Substitutions in a minibinder against immunity protein Imm1

The target was the bacterial immunity protein Imm1.

Target sequence: MEEIVKKRKTPALPDRIWIKYGNWEFHTGEHKEIRDLSENDVTGIVEKVRSGLCSSLYLTPDEDGEMEEGFFQLESAGGDGLIFLQISKEEERTAWACFDPDYLDSDGEAPIEPSDGQSVIPMKCTMRDWELAAKCVEWYVRTGEPYPGMDWLKLSW

Starting binder sequence: MAEKRLLRVFLTVIFLEDGTADAKIRIRDEDTGERKTAYARILPDGRVEFDADADLSPYVREVIEERLQRAQAVHRRKGLPADMPKHVVFNVDD

Co-folded model of the target and the binder:
Amino acid sequence: MEEIVKKRKTPALPDRIWIKYGNWEFHTGEHKEIRDLSENDVTGIVEKVRSGLCSSLYLTPDEDGEMEEGFFQLESAGGDGLIFLQISKEEERTAWACFDPDYLDSDGEAPIEPSDGQSVIPMKCTMRDWELAAKCVEWYVRTGEPYPGMDWLKLSW
Amino acid sequence: MAEKRLLRVFLTVIFLEDGTADAKIRIRDEDTGERKTAYARILPDGRVEFDADADLSPYVREVIEERLQRAQAVHRRKGLPADMPKHVVFNVDD
């Protein structure tokens, strides 16, 4: 089931770190894994995303990176400037994905190469705005929630 | 009617000193909410040796092995230090 969730006025960003684990790759192939994210780690992750340097990113509330509660996922490798970005809450069987309103009727696939080698990313679940993606990253890291300043495609299974 | 079950698979790769890896495979039946765990070993060529007591159908085992081999191929082509991602999540219709 799919539903569009419209953006809302953004509250103040909390001064805390909720998400504990990050695993990401740069377009250069360089890779990082961080347990127990610090303020410096958050600043670094957000800046790398804002600059478009990140080819894949996984964030989880579990300090060991386990995904059973949920996770944030970003993929952009080979995507011709396209970004896939999604947050899942696995216990609720619900996800929030970015989307391109021009492609909502498309059944097409995005030319994004996912880091897991298996996912098929729909063209409709893409965006091009790295500044907005960076805001989604920081909001999720500090709240565990989808950034309210963006429209989302809400998916239930 | 034929009943397929949607399974959500959460797989964690545990890299070992000898170049092999263990797989911790947690499965959630999305229709019932039932959960189970299975363990396996990942060989350097991407083959998967499931533990004798793994409660997984042959089809689910084939899907897991195929998914891991695909992920391994991506990591090797990119020259990443690890042969595969540490965490993998996917669905299986069984």
């Amino acid at each position: 089931m799919e539903e569009i969730v419209k953006k809302r006025k953004t509250p103040a960003l909390p001064d805390r770190i909720w998400i504990k684990y990050g695993n990401w790759e740069f377009h250069t192939g360089e890779h990082k894994e961080i347990r127990d994210l610090s303020e410096n780690d958050v600043t670094g992750i957000v800046e790398k995303v804002r600059s478009g340097l990140c080819s894949s990113l996984y964030l989880t509330p579990d300090e060991d990176g386990e995904m059973e509660e949920g996770f944030f996922q970003l993929e952009s490798a080979g995507g011709d400037g396209l970004i896939f970005l999604q947050i899942s809450k696995e216990e609720e069987r619900t996800a929030w994905a970015c989307f391109d309103p021009d492609y909502l009727d498309s059944d097409g696939e995005a030319p994004i190469e996912p880091s897991d080698g298996q996912s098929v990313i729909p063209m409709k679940c893409t965006m091009r705005d790295w500044e907005l993606a960076a805001k989604c990253v920081e909001w999720y890291v500090r709240t565990g929630e989808p950034y309210p300043g963006m429209d989302w495609l809400k998916l239930s299974w | 009617m034929a009943e397929k079950r949607l399974l959500r698979v959460f797989l964690t790769v545990i890299f070992l000193e000898d170049g092999t890896a263990d797989a911790k495979i947690r499965i959630r039946d999305e229709d019932t909410g039932e959960r189970k765990t299975a363990y396996a070993r990942i060989l350097p060529d991407g083959r998967v040796e499931f533990d004798a007591d793994a409660d997984l159908s042959p089809y689910v085992r084939e899907v897991i092995e195929e998914r891991l081999q695909r992920a391994q191929a991506v990591h090797r082509r990119k020259g990443l230090p690890a042969d595969m991602p540490k965490h993998v999540v996917f669905n299986v219709d069984d």

Every structure and every effect on binding described here was predicted by computation, and none was measured.

1. The first variant, p.His87Tyr, was predicted to be neutral relative to the starting design. On binder strand 5, His87 had rested against target Gly65, Glu66 and Met67 and hydrogen-bonded to the backbone of Asp64 and Gly65. Tyrosine kept the Asp64 bond and reached target Tyr21, but gave up the Gly65 bond and the Glu66 contact, so gains and losses may have cancelled. The starting design remained the best design so far.

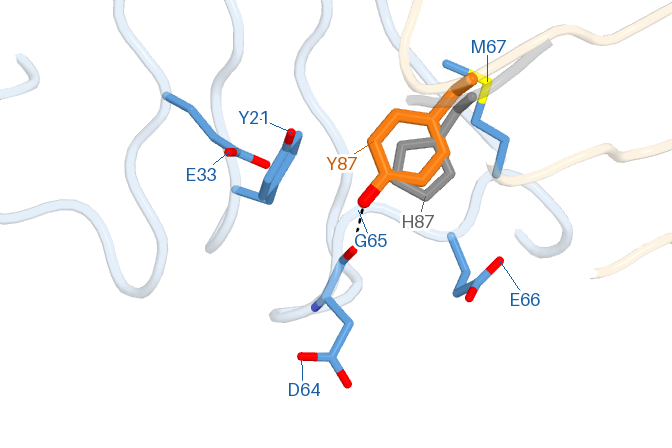
Binder p.His87Tyr, with the old side chain in gray, the new one in orange, and target residues including Tyr21, Asp64, Gly65 and Met67 in blue. Dashes in these pictures mark polar contacts in a single prediction; some don't hold up in repeat predictions, and the text doesn't count them.

2. With p.Arg70His, the design was neither a better nor a poorer predicted binder. Arg70, on binder helix 1, had only grazed target Gly117 and Gln118, and histidine grazed Gly117 alone. The long, charged side chain appeared to contribute little beside this loop. The substitution was not kept.

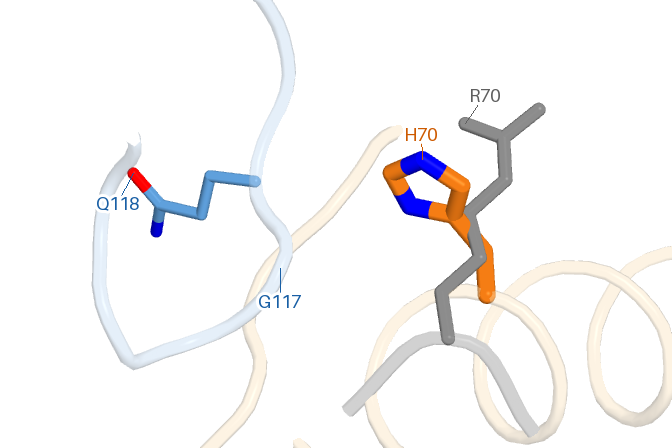
Binder p.Arg70His with target Gly117 and Gln118.

3. The substitution p.Phe15Ser made no appreciable difference to predicted binding and was set aside. Neither the aromatic ring nor the small hydroxyl side chain made lasting contact with the target from this position on binder strand 1. Binder Arg70 and Val74 picked up contacts elsewhere, without evident benefit.

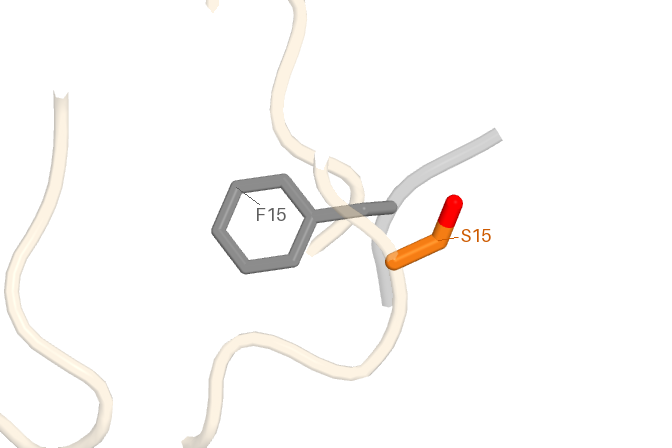
Binder p.Phe15Ser, with no target residue near enough to be drawn.

4. The variant p.Arg8Tyr was a far poorer predicted binder and was discarded. Arg8, on binder strand 1, had formed a salt bridge with target Glu90 while lying against that residue and Trp157. With tyrosine, the binder could not be placed reliably on the target, so no new contacts could be assigned. Loss of the positive charge facing Glu90 was a plausible cause.

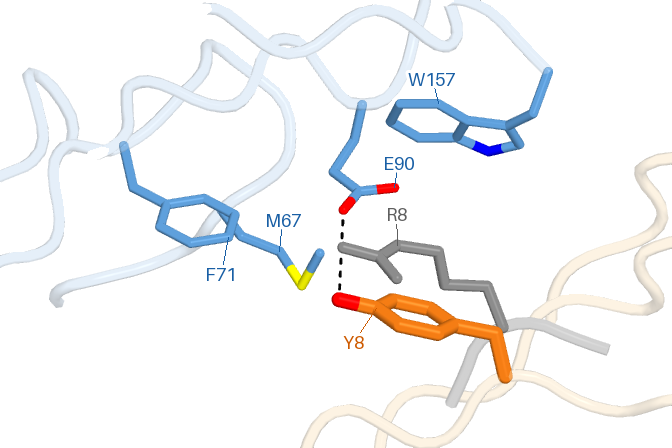
Binder p.Arg8Tyr with target Met67, Phe71, Glu90 and Trp157.

5. At the same position, p.Arg8Leu was predicted to be strongly deleterious. Again, no dependable arrangement of the complex emerged. Arginine can pair with a carboxylate while laying its long side chain against a tryptophan, whereas leucine and tyrosine offer packing surface without the charge. Both results suggested that the site formed by target Glu90 and Trp157 needed that combination, and binder Arg8 stayed.

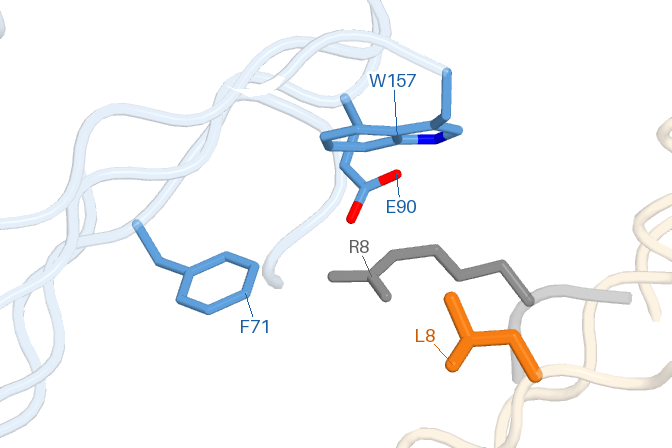
Binder p.Arg8Leu with target Phe71, Glu90 and Trp157.

6. The prediction for p.Arg70Leu was neutral. Like arginine, leucine on binder helix 1 merely brushed target Gly117 and Gln118, adding a faint contact with Asp116. Charged, polar and hydrophobic side chains had now fared alike here, as might be expected at the rim of an interface. Arginine was retained.

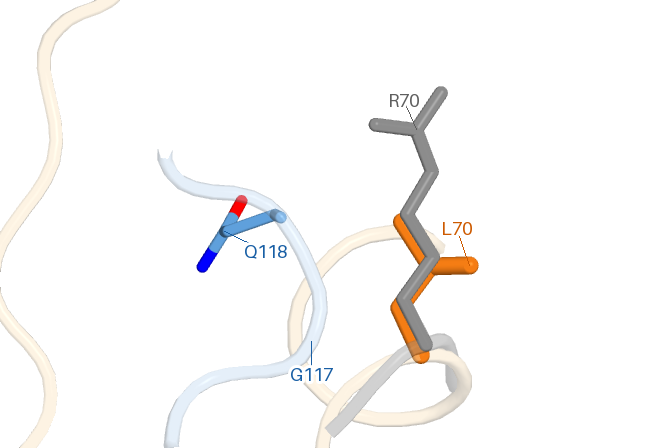
Binder p.Arg70Leu with target Gly117 and Gln118.

7. Introducing p.Lys78Met left predicted binding essentially unchanged. Lys78, on binder helix 1, had made only glancing contact with target Glu25, Ala77 and Glu113, while methionine settled against Glu113. Binder Arg70 and Val74 gained contacts with target Gln118 and Gly117, respectively, but binder Leu80 came away from target Glu25. The exchange appeared roughly even, and the starting design was still the best design so far.

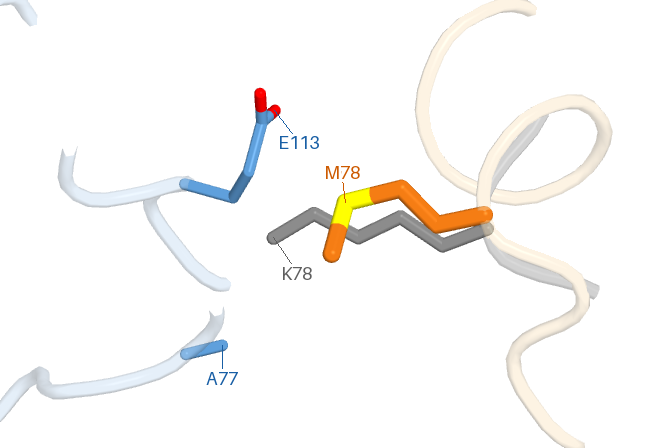
Binder p.Lys78Met with target Ala77 and Glu113, the old binder superimposed on the new pose.

8. The variant p.Gln72Ala was a better predicted binder and became the best design so far. Neither glutamine nor alanine at this position on binder helix 1 touched the target consistently, so direct contacts did not explain the gain. Elsewhere, binder Arg67 added a backbone hydrogen bond to target Gln118, binder Arg70 leaned on the same residue, and binder Met84 met target His31, while binder His87 lost its packing against target Gly65. Alanine favors helices and may have steadied this one or altered how it sat.

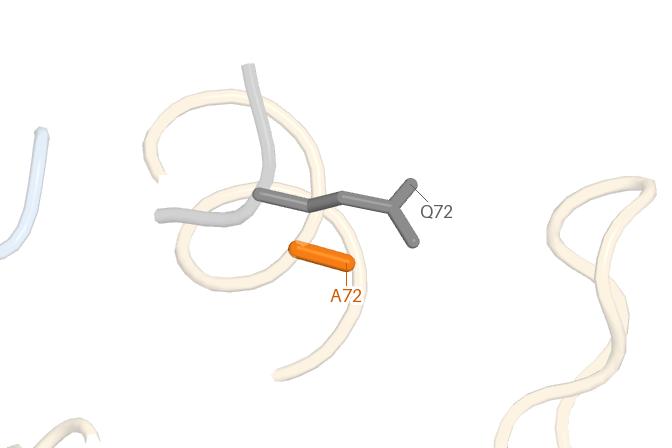
Binder p.Gln72Ala, with no target residue near enough to be drawn.

9. Added to the Ala72 design, p.Glu30His was predicted to be neutral. Glu30, in a binder loop, had held target Arg93 through a backbone hydrogen bond, packing and a salt bridge. Histidine lost only the salt bridge, and it lay against target Trp157 and hydrogen-bonded to that residue's backbone. These additions may have offset the missing charge pair. Glutamate was retained.

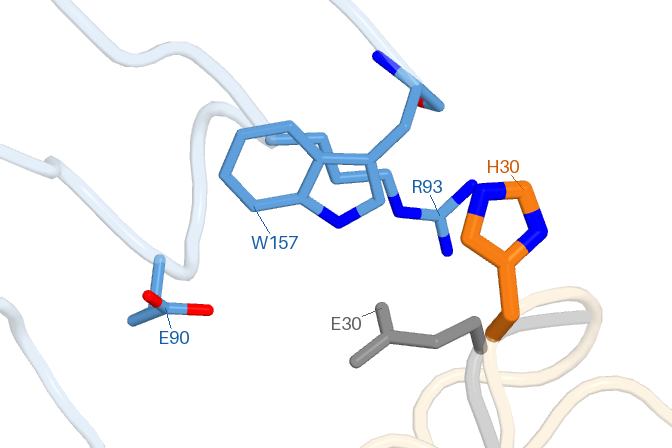
Binder p.Glu30His with target Glu90, Arg93 and Trp157.

10. As a predicted binder, the p.Arg35Gly variant was on a par with the best design so far and was not adopted. Arg35, on binder strand 3, had formed salt bridges with target Glu68 and Glu91, and glycine put nothing in their place. Salt bridges exposed to water often yield little net energy, which might explain why this arginine was dispensable when binder Arg8 was not.

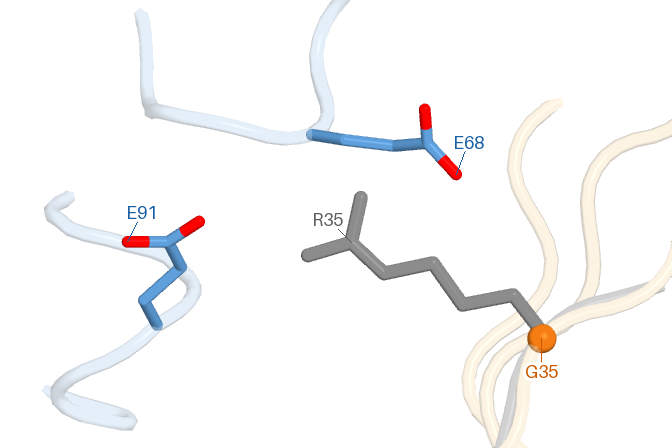
Binder p.Arg35Gly with target Glu68 and Glu91.

11. The substitution p.Val89Ile was predicted to be beneficial and was carried forward with Ala72. On binder strand 5, valine and isoleucine both nestled against target Met67 and Phe71. Isoleucine keeps the beta branching that suits a strand and adds a carbon, so it probably covered this hydrophobic patch more fully. The gain came even though binder Glu30 now sat near the like charge of target Glu90.

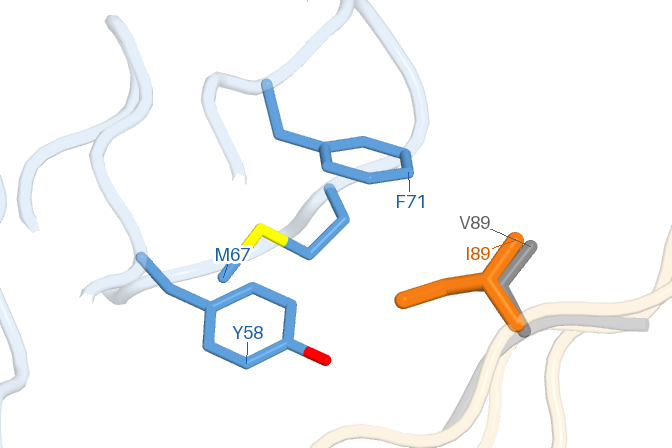
Binder p.Val89Ile with target Tyr58, Met67 and Phe71.

12. With p.His87Phe, the design became a better predicted binder, and Phe87 joined Ala72 and Ile89 in the best design so far. By this stage, His87 on binder strand 5 had been hydrogen-bonding to target Tyr21 and resting on Tyr58 and Met67. Phenylalanine gave up the bond but fitted against target Tyr21, Asn23, Tyr58 and Met67, and binder Arg28 gained a salt bridge with target Glu91. A nonpolar ring seemed to suit these largely aromatic and hydrophobic neighbors. Tyrosine's earlier neutral result could have reflected either its hydroxyl or the different design in which it was tried.

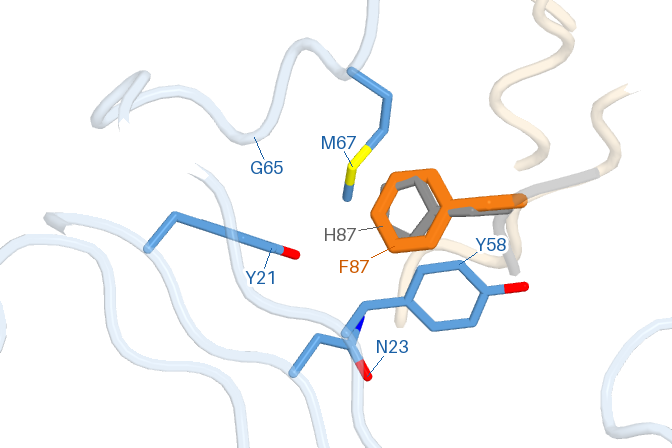
Binder p.His87Phe with target Tyr21, Asn23, Tyr58, Gly65 and Met67.

13. No clear change in predicted binding followed p.Pro81Gln. Pro81, in a binder loop, had sat against target His31, which glutamine only skimmed. Neither that packing nor the rigidity of proline appeared to be essential. The variant was not taken further.

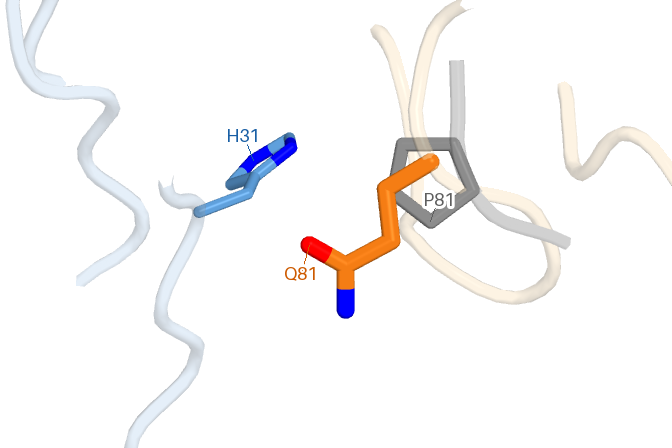
Binder p.Pro81Gln with target His31.

14. The substitution p.Lys86Arg was predicted to be neutral. Lysine and arginine each formed a salt bridge from binder strand 5 to target Glu25. Either positive group seemed to serve, and the larger guanidinium found no additional partner. Lysine stayed in place.

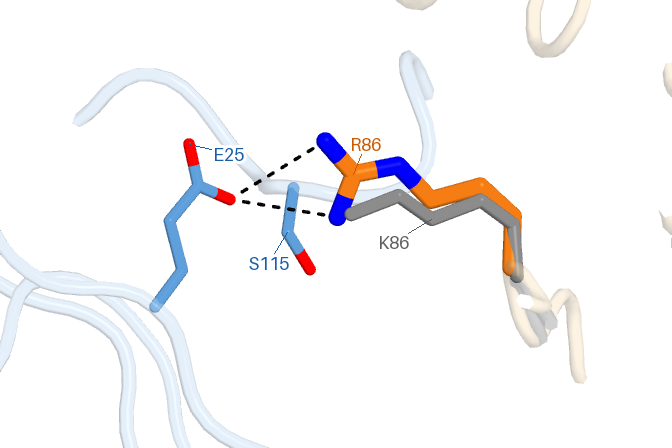
Binder p.Lys86Arg with target Glu25 and Ser115.

15. The variant p.Pro81Gly was a comparable predicted binder to the best design so far and was not kept. Like glutamine, glycine in this binder loop retained only a trace of the contact with target His31. Binder Lys78 and Leu80 engaged target Glu25, and binder Lys86 bonded to the backbone of target Ser115. Meanwhile, binder Leu6 left target Trp157, and binder Arg28 lost its packing against target Glu90 and its salt bridge with Glu91. A more flexible loop may have redistributed contacts without net advantage.

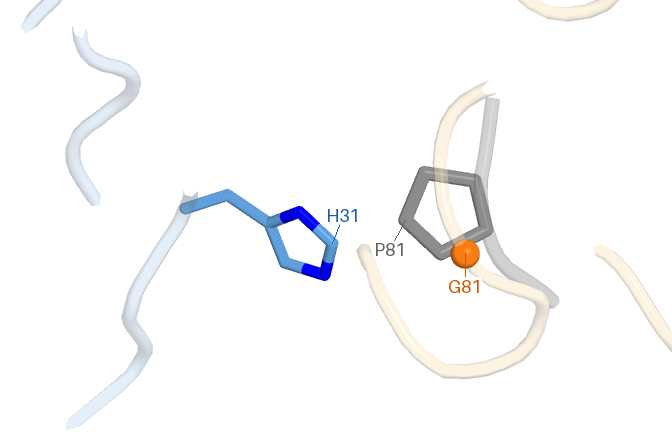
Binder p.Pro81Gly with target His31.

16. For p.Val74Leu, the predicted effect was neutral. Val74, on binder helix 1, had lain against target Gly117, and leucine extended that contact to Asp116, while the salt bridge from binder Arg28 to target Glu91 disappeared. Extra hydrophobic bulk probably had little to gain against this polar loop. Valine was retained.

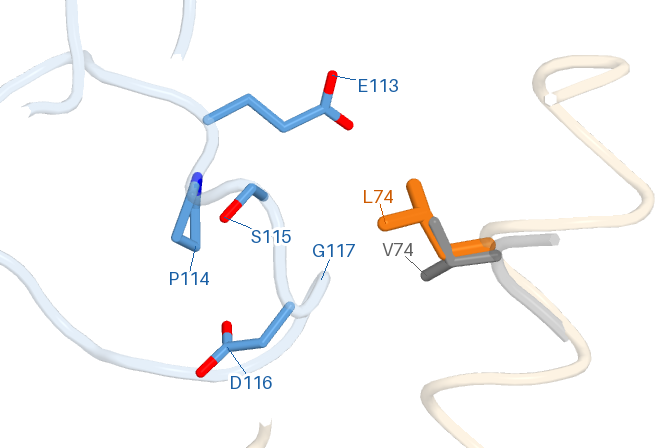
Binder p.Val74Leu with target Glu113, Pro114, Ser115, Asp116 and Gly117.

17. The substitution p.Asp31Glu was predicted to be neither beneficial nor deleterious and was left out. Asp31, in a binder loop, had been in marginal contact with target Arg93, and the longer glutamate found no regular partner. Binder Arg28 also lost its packing and hydrogen bond with target Glu90 and its salt bridge with Glu91, which suggested that those particular contacts were not decisive.

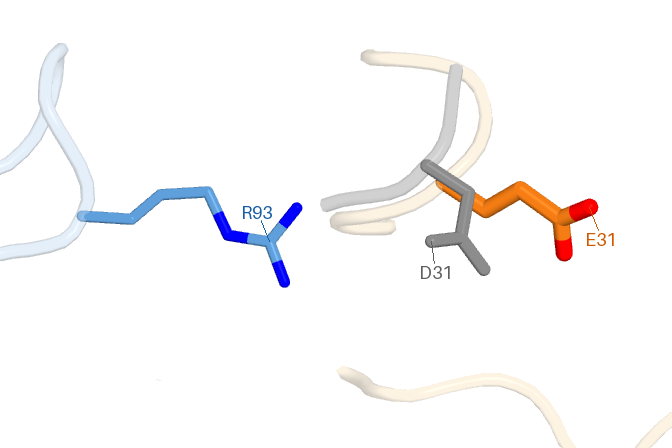
Binder p.Asp31Glu with target Arg93.

The best design overall was variant 12, carrying p.Gln72Ala + p.His87Phe + p.Val89Ile. It was a far better predicted binder than the starting design, and its interface was modelled with confidence.

Final binder sequence: MAEKRLLRVFLTVIFLEDGTADAKIRIRDEDTGERKTAYARILPDGRVEFDADADLSPYVREVIEERLQRAAAVHRRKGLPADMPKFVIFNVDD

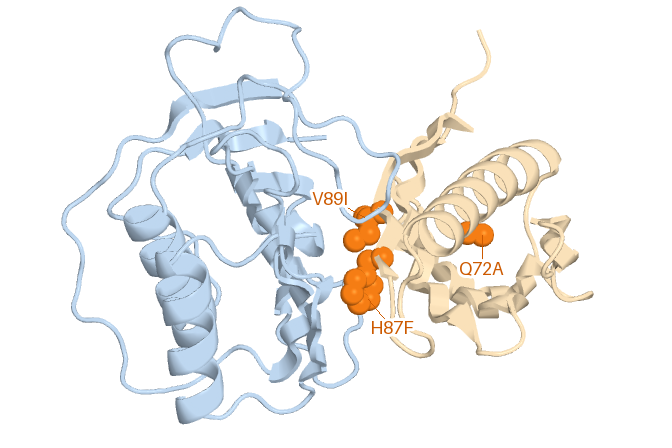
The whole final complex, with the target in pale blue, the binder in pale orange, and the side chains that differ from the start as orange spheres.

The predictions favored a binder that brought positive charge to the target's acidic residues and nonpolar side chains to the patch around target Met67. The clearest requirement was arginine at binder position 8, facing target Glu90 and Trp157. Binder Lys24, Arg26 and Arg28 supplied further salt bridges across target Glu66, Glu68, Glu90 and Glu91, and binder Phe10 lay over target Met67, Glu68 and Glu90. Those positions were never varied, nor was binder Arg67, which bonded to target Gln118, so their importance was inferred from contacts alone.

On binder strand 5, the predictions favored phenylalanine at position 87, among target Tyr21, Asn23, Tyr58 and Met67, and isoleucine at position 89, against target Met67 and Phe71. Either lysine or arginine suited binder position 86, opposite target Glu25. On binder helix 1, alanine was preferred to glutamine at position 72, apparently through an indirect effect.

The substitutions tried at binder positions 15, 30, 31, 35, 70, 74, 78 and 81 were tolerated but brought no predicted advantage, even when they added contacts. The change to avoid was replacing binder Arg8 with an uncharged side chain, since both the aromatic and the aliphatic replacement gave far poorer predicted binders.